# Substitutions in a minibinder against Stage V sporulation protein S

The starting design was an 87-residue minibinder directed at bacterial Stage V sporulation protein S.

Target sequence: MEKVLKVSSKSNPASVAGAIAGIIHERGNTEIQVIGAGALNQAIKAIAIARGFVAPSGINLVFIPAFRDVKVNNESRTAIKLIINSRKRR

Starting binder: MELYNYRAYIRLRIEDEDGNVEYEEFEVVVDAPSIEDVPDEVIEVLKKLGYKPEDYDKGNLKILLVYRWDDYGNVLEEYDNVEVKYR

Predicted structure:
Amino acid sequence: MEKVLKVSSKSNPASVAGAIAGIIHERGNTEIQVIGAGALNQAIKAIAIARGFVAPSGINLVFIPAFRDVKVNNESRTAIKLIINSRKRR
Amino acid sequence: MELYNYRAYIRLRIEDEDGNVEYEEFEVVVDAPSIEDVPDEVIEVLKKLGYKPEDYDKGNLKILLVYRWDDYGNVLEEYDNVEVKYR
Repeated sequence: MEKVLKVSSKSNPASVAGAIAGIIHERGNTEIQVIGAGALNQAIKAIAIARGFVAPSGINLVFIPAFRDVKVNNESRTAIKLIINSRKRR
Repeated sequence: MELYNYRAYIRLRIEDEDGNVEYEEFEVVVDAPSIEDVPDEVIEVLKKLGYKPEDYDKGNLKILLVYRWDDYGNVLEEYDNVEVKYR
């Protein structure tokens, strides 16, 4: 079951990083959705931290950003989807 | 006061002005002192995500599954169908 993780500008990067690590160990990939610069900053920090959490397991995280149009309060907003995948370390 | 890390899988029932109903399912991360505080923290995150009060009032928000975990992604506790109290 593919579930999107939505991150806000007030999200704690370390807490989000723990969630990323858990999902990666469980499913091998995940997607994060953010709207706005503040949320993006927290999500990127979280991915950077999560790389440290999964490194002992021989996992390297990469991500691909993609645009996604969403509606918030009947207004179209542009979200960014961060598509996170694991790679084996060398 | 110690805060624990929770990951909540939720469902929102969203009705637009035309009466069309859409269900959104996704996960959020919250920090809370206990499972009893998780619903209020989820609502705070939903506000920051841009949802309106009607999106999470009156049974429109369901918290289907909540995990508490450590920094390495190990699940320490799991809860099903966590009650949301409306005020």

All structures and binding outcomes were computed rather than measured.

Binder strand 2 lay along a target strand, with the backbone of E27 hydrogen-bonded to target V4 and K6. Binder E24, F26, L49 and Y51 surrounded target K6. Binder N5, V29 and D31 met S15 on a target helix, while binder W69 and R7 lay farther along that helix.

Each mutant was built on and compared with the best design so far, called the template.

## 1. F26L

F26L rendered the binder less potent in the prediction. On strand 2, F26 had rested against target V4 and K6, and the mutant could not be placed reliably. Leucine is also hydrophobic, so the ring's size or flat face probably mattered.

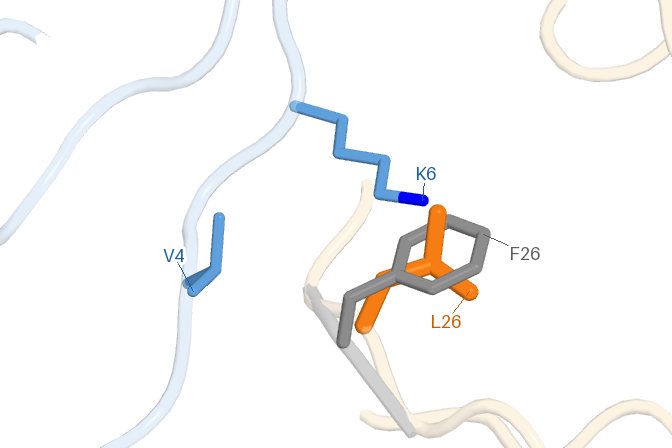
F26L overlaid on the template pose, with the old side chain gray, the new one orange, and target V4 and K6 blue. Dashes in these pictures mark polar contacts in a single prediction; some don't hold up in repeat predictions, and the text doesn't count them.

## 2. V28D

Predicted binding after V28D was worse than that of the template. V28 had only grazed target L5 and K6, yet the mutant had no dependable pose. Aspartate is charged and a poor strand former, and may have unsettled strand 2.

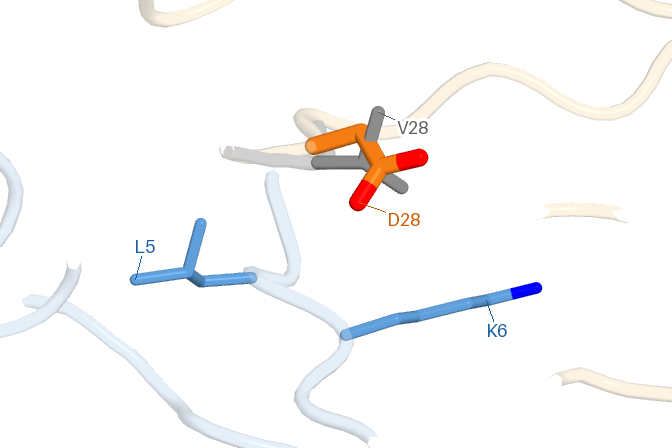
V28D beside target L5 and K6.

## 3. E27A and V45E

In silico, E27A with V45E raised affinity, and this mutant became the template. On strand 2, A27 kept the backbone bonds and the contact with target L5, but gave up packing on target K3 and a salt bridge to target R27. Binder R7 also no longer sat near the like charge of target R27.

On helix 1, V45 had made no lasting contact, whereas E45 hydrogen-bonded to target S8 and S11. A carboxylate suits serine hydroxyls, although neither substitution was tested alone.

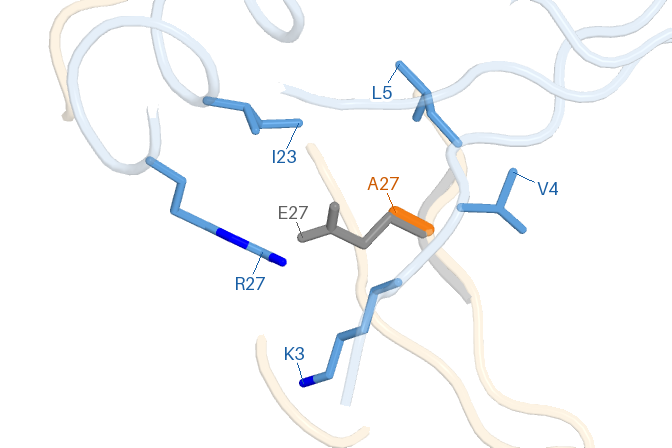
E27A with target K3, V4, L5, I23 and R27.

## 4. F26Q and D55H

Checked in silico, F26Q with D55H looked like a large downgrade, and no convincing complex emerged. Loop residue D55 had only brushed target N73, so losing the F26 ring from target V4 and K6 seemed the likelier cause. That would agree with F26L, though D55H may have contributed.

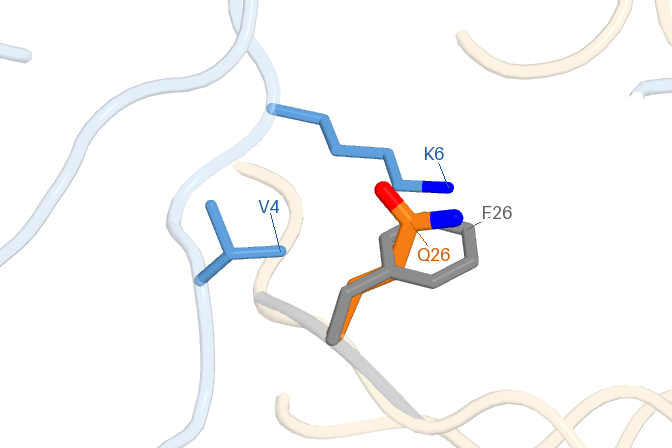
F26Q overlaid on the template pose, with target V4 and K6.

## 5. E45R

Introduced into the binder, E45R severely compromised predicted affinity and left the binding mode uncertain. E45 had hydrogen-bonded to target S8 and S11. Arginine cannot accept such bonds, and its longer, positive side chain may have been unwelcome near target K10.

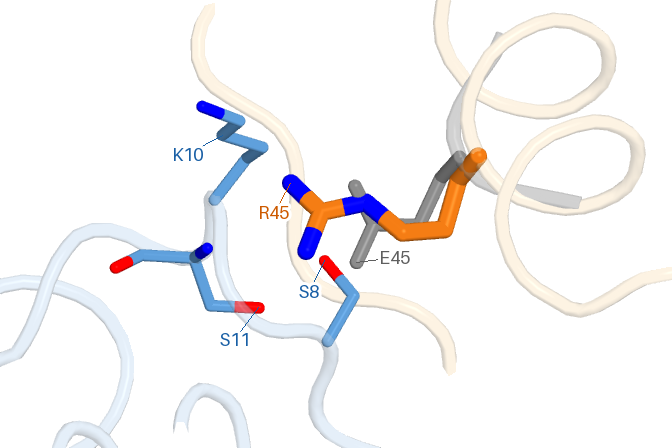
E45R overlaid on the template pose, with target S8, K10 and S11.

## 6. V29F

The computed outcome of V29F was a large loss of binding, without a trustworthy pose. From strand 2, V29 had nestled against target L5, S15 and V16, where the target's strand and helix meet. A phenyl ring was probably too bulky for that space.

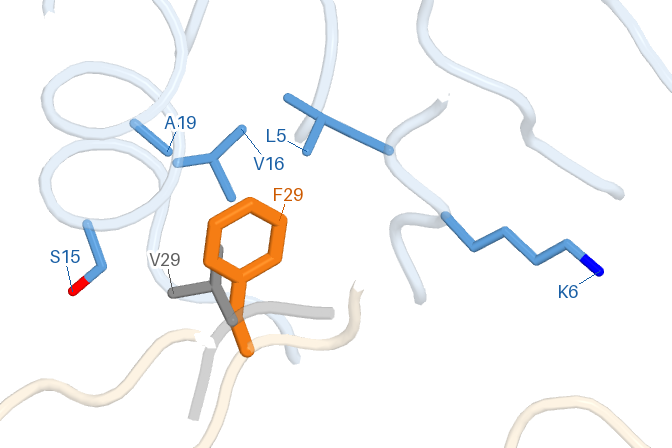
V29F among target L5, K6, S15, V16 and A19.

## 7. D31Y and E45N

D31Y with E45N rendered the modelled binder less potent. On strand 2, D31 had hydrogen-bonded to target S15, which Y31 scarcely reached. The shorter, neutral N45 lost the bonds to target S8 and S11. Binder F26 also slipped off target V4, and binder V29 off target V16. Either substitution could have been responsible.

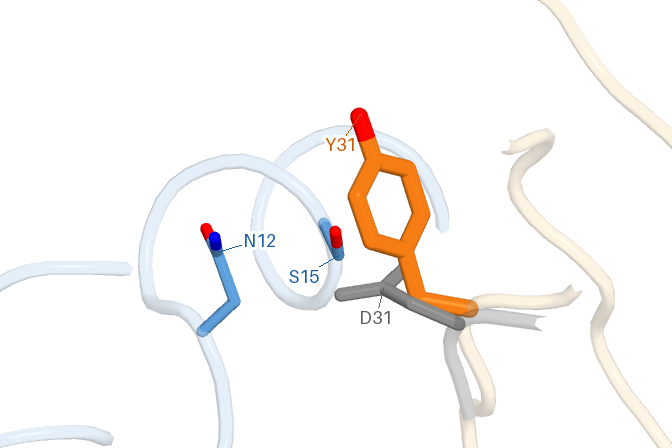
D31Y beside target N12 and S15.

## 8. R7S and D31L

Predicted binding after R7S and D31L was far worse than that of the template, and the binder's position was unresolved. R7 on strand 1 had leaned on target I23, probably beyond the reach of serine. Leucine could not replace the hydrogen bond from D31 to target S15. The two effects were not separated.

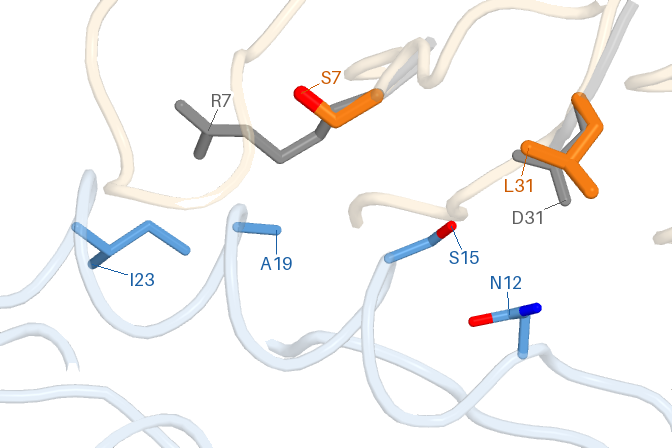
R7S and D31L with target N12, S15, A19 and I23.

## 9. V29K

In silico, V29K sharply lowered affinity and yielded no credible complex. Lysine would have pushed a long, charged side chain into valine's place against target L5, S15 and V16. Together with V29F, this suggested a site suited to a compact, nonpolar residue.

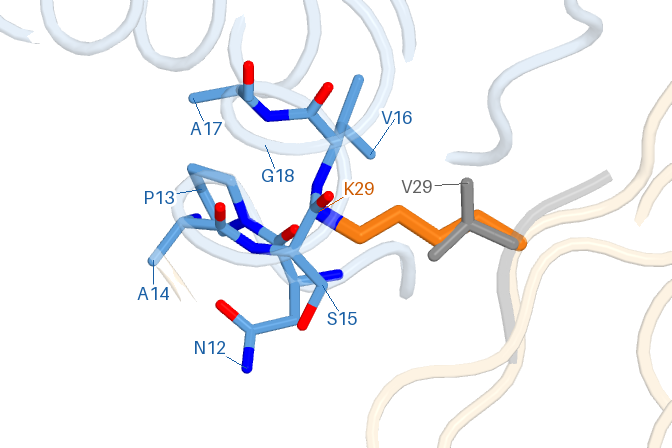
V29K overlaid on the template pose, with target N12 through G18.

## 10. L49A

Checked computationally, L49A looked like a major downgrade, with no settled pose. L49 had reached from helix 1 to pack against target K6 and S8. A lone methyl group probably left a gap there.

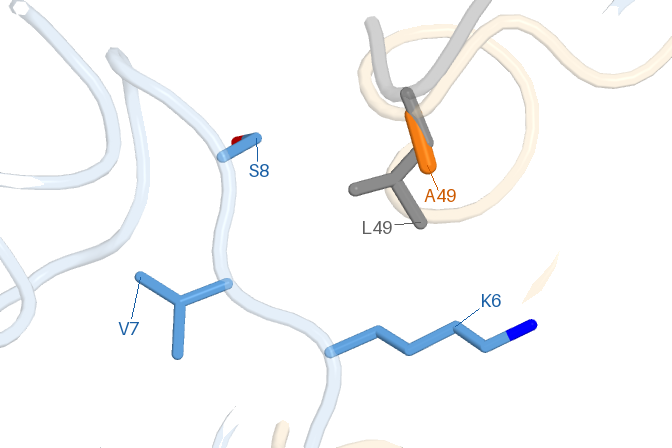
L49A beside target K6, V7 and S8.

## 11. E15K and L49E

Introduced together, E15K and L49E badly compromised predicted affinity, and the complex could not be modelled with confidence. E15 on strand 1 had only skimmed target N74, whereas L49 had covered target K6 and S8. Given L49A, lost nonpolar packing was the likelier explanation, though E15K could not be excluded.

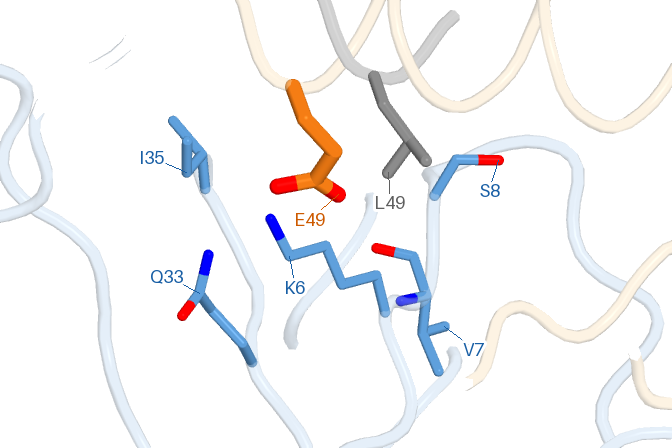
L49E with target K6, V7, S8, Q33 and I35.

## 12. A27S

The predicted outcome of A27S was a large loss of binding, with the placement left in doubt. A27 had touched target L5 and paired through its backbone with target V4 and K6. A hydroxyl so near the paired strands may have lacked a partner. However, glutamate had been accommodated here, and the contacts did not explain so large an effect.

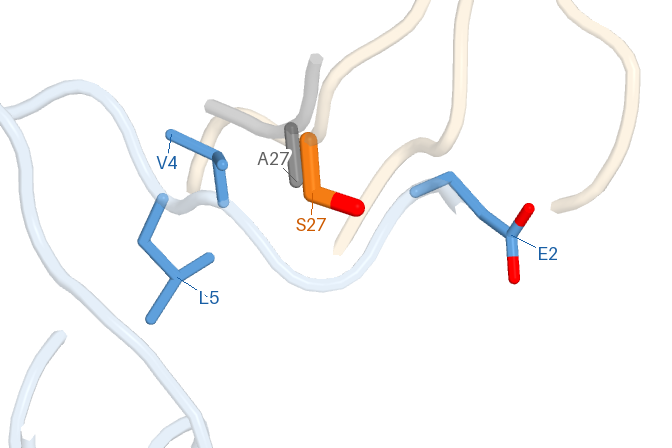
A27S beside target E2, V4 and L5.

## 13. Y9F

Y9F rendered the binder less potent in the model. On strand 1, Y9 had lain against target K3, while F9, lacking the hydroxyl, contacted target M1 and E2 instead. No hydrogen bond from Y9 to the target had been seen, so the reason remained unclear.

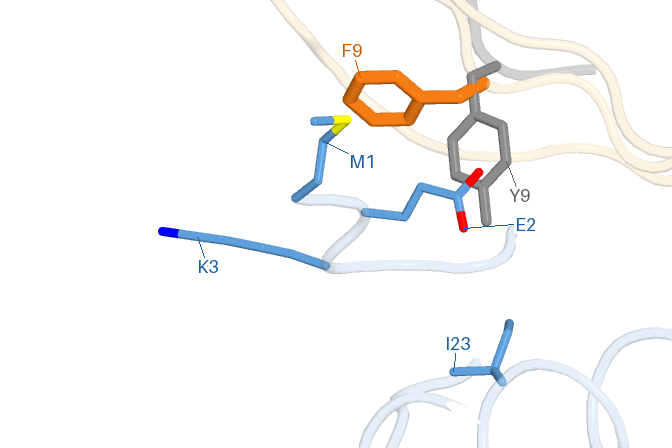
Y9F with target M1, E2, K3 and I23.

## 14. K48N

Predicted binding after K48N was far better than that of the template, and the substitution was carried forward. Both side chains packed from helix 1 against target K10, so removing a positive charge beside that lysine plausibly eased repulsion. Elsewhere, binder D31 gained a hydrogen bond to target N12, and binder L64 met target M1.

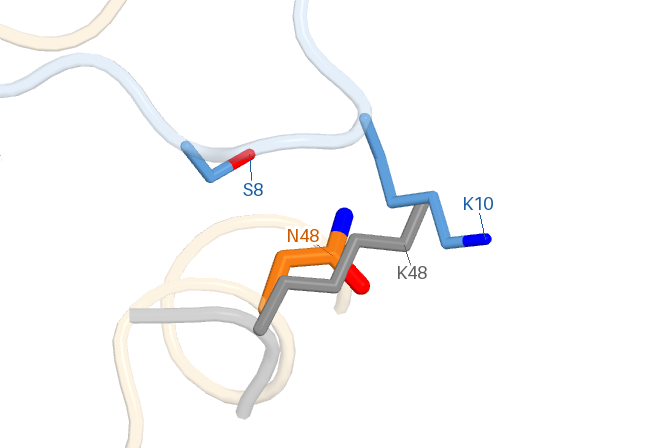
K48N beside target S8 and K10.

## 15. Y51K

In silico, Y51K greatly lowered affinity. Loop residue Y51 had hydrogen-bonded to target K6, whereas K51 placed a positive charge beside it. An attraction had apparently become a repulsion.

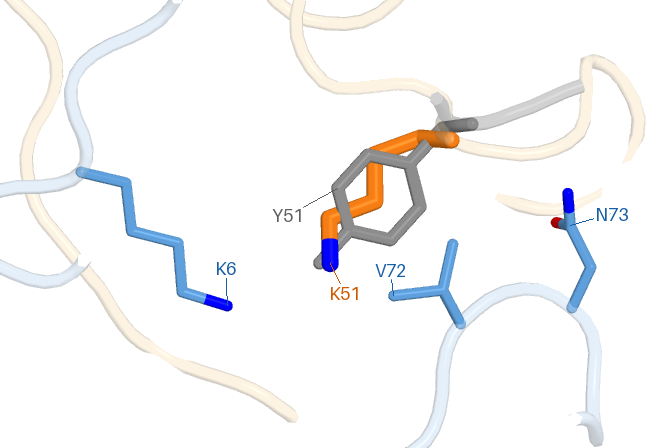
Y51K with target K6, V72 and N73.

## 16. N5D and Y9A

Checked in silico, N5D with Y9A looked like a wash, and the template was kept. On strand 1, D5 retained the hydrogen bond to target S15 and added packing there, while A9 touched target E2 in place of M1 and K3. Binder E25 lost its packing and salt bridge with target K3, and binder L64 left target M1, but binder E54 and D55 gained hydrogen bonds to target N73. Gains and losses may have cancelled.

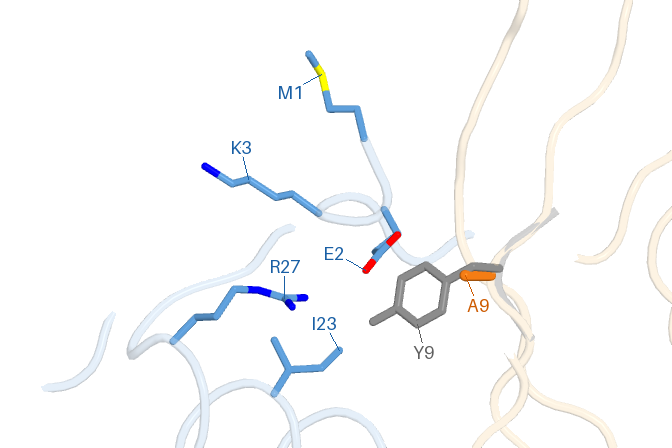
Y9A with target M1, E2, K3, I23 and R27.

## 17. R7E

Introduced into the binder, R7E severely compromised computed affinity, and no reliable arrangement was found. In this template, R7 had hydrogen-bonded to the backbone of target A19, rested on target I23 and formed a salt bridge with target E26. Glutamate could not donate that hydrogen bond and would probably repel target E26.

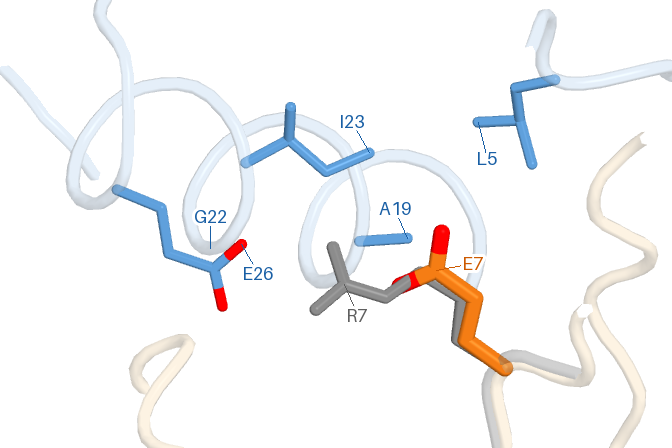
R7E overlaid on the template pose, with target L5, A19, G22, I23 and E26.

## 18. W69Y

The predicted outcome of W69Y was a large gain in binding, and this mutant became the template. On strand 3, W69 had lain against target S15 and G18. Y69 covered target G18 and A19 and hydrogen-bonded to the backbone of target S15. The small residues on this helix face probably let the ring lie close and its hydroxyl reach the main chain. Binder E54 and D55 also gained hydrogen bonds to target N73.

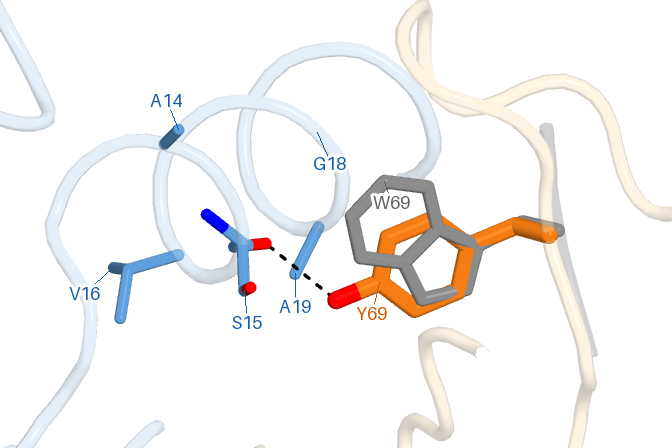
W69Y with target A14, S15, V16, G18 and A19.

## The best design and what the target wants

Mutant 18 ranked highest, far above the start in predicted binding. It carried E27A, V45E, K48N and W69Y.

Final binder: MELYNYRAYIRLRIEDEDGNVEYEEFAVVVDAPSIEDVPDEVIEELKNLGYKPEDYDKGNLKILLVYRYDDYGNVLEEYDNVEVKYR

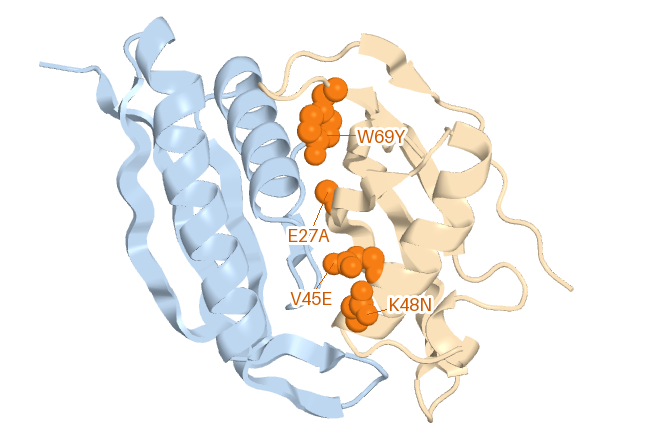
The final complex, with the target pale blue, the binder pale orange, and side chains that differ from the start as orange spheres.

The predictions favored a binder strand paired with target V4 and K6, bearing an aromatic ring at binder position 26, alanine at 27 (introduced together with E45) and valine at 28 and 29. Around target K6, they favored the nonpolar bulk of binder L49 and a hydrogen bond from binder Y51. The target loop holding S8, K10 and S11 was best matched by glutamate at binder position 45 and neutral asparagine at 48.

Along the target helix, the preferred binder residues were R7 facing target E26, Y69 over target G18 and A19, and probably D31 as a polar partner for target N12 and S15, although D31 was never changed alone.

The predictions argued against positive charge at binder positions 45, 48 and 51, near the target's lysines, and against negative charge at 7 and 28. They also disfavored serine at 27, bulk or charge at 29, and reduced nonpolar packing at 26 or 49.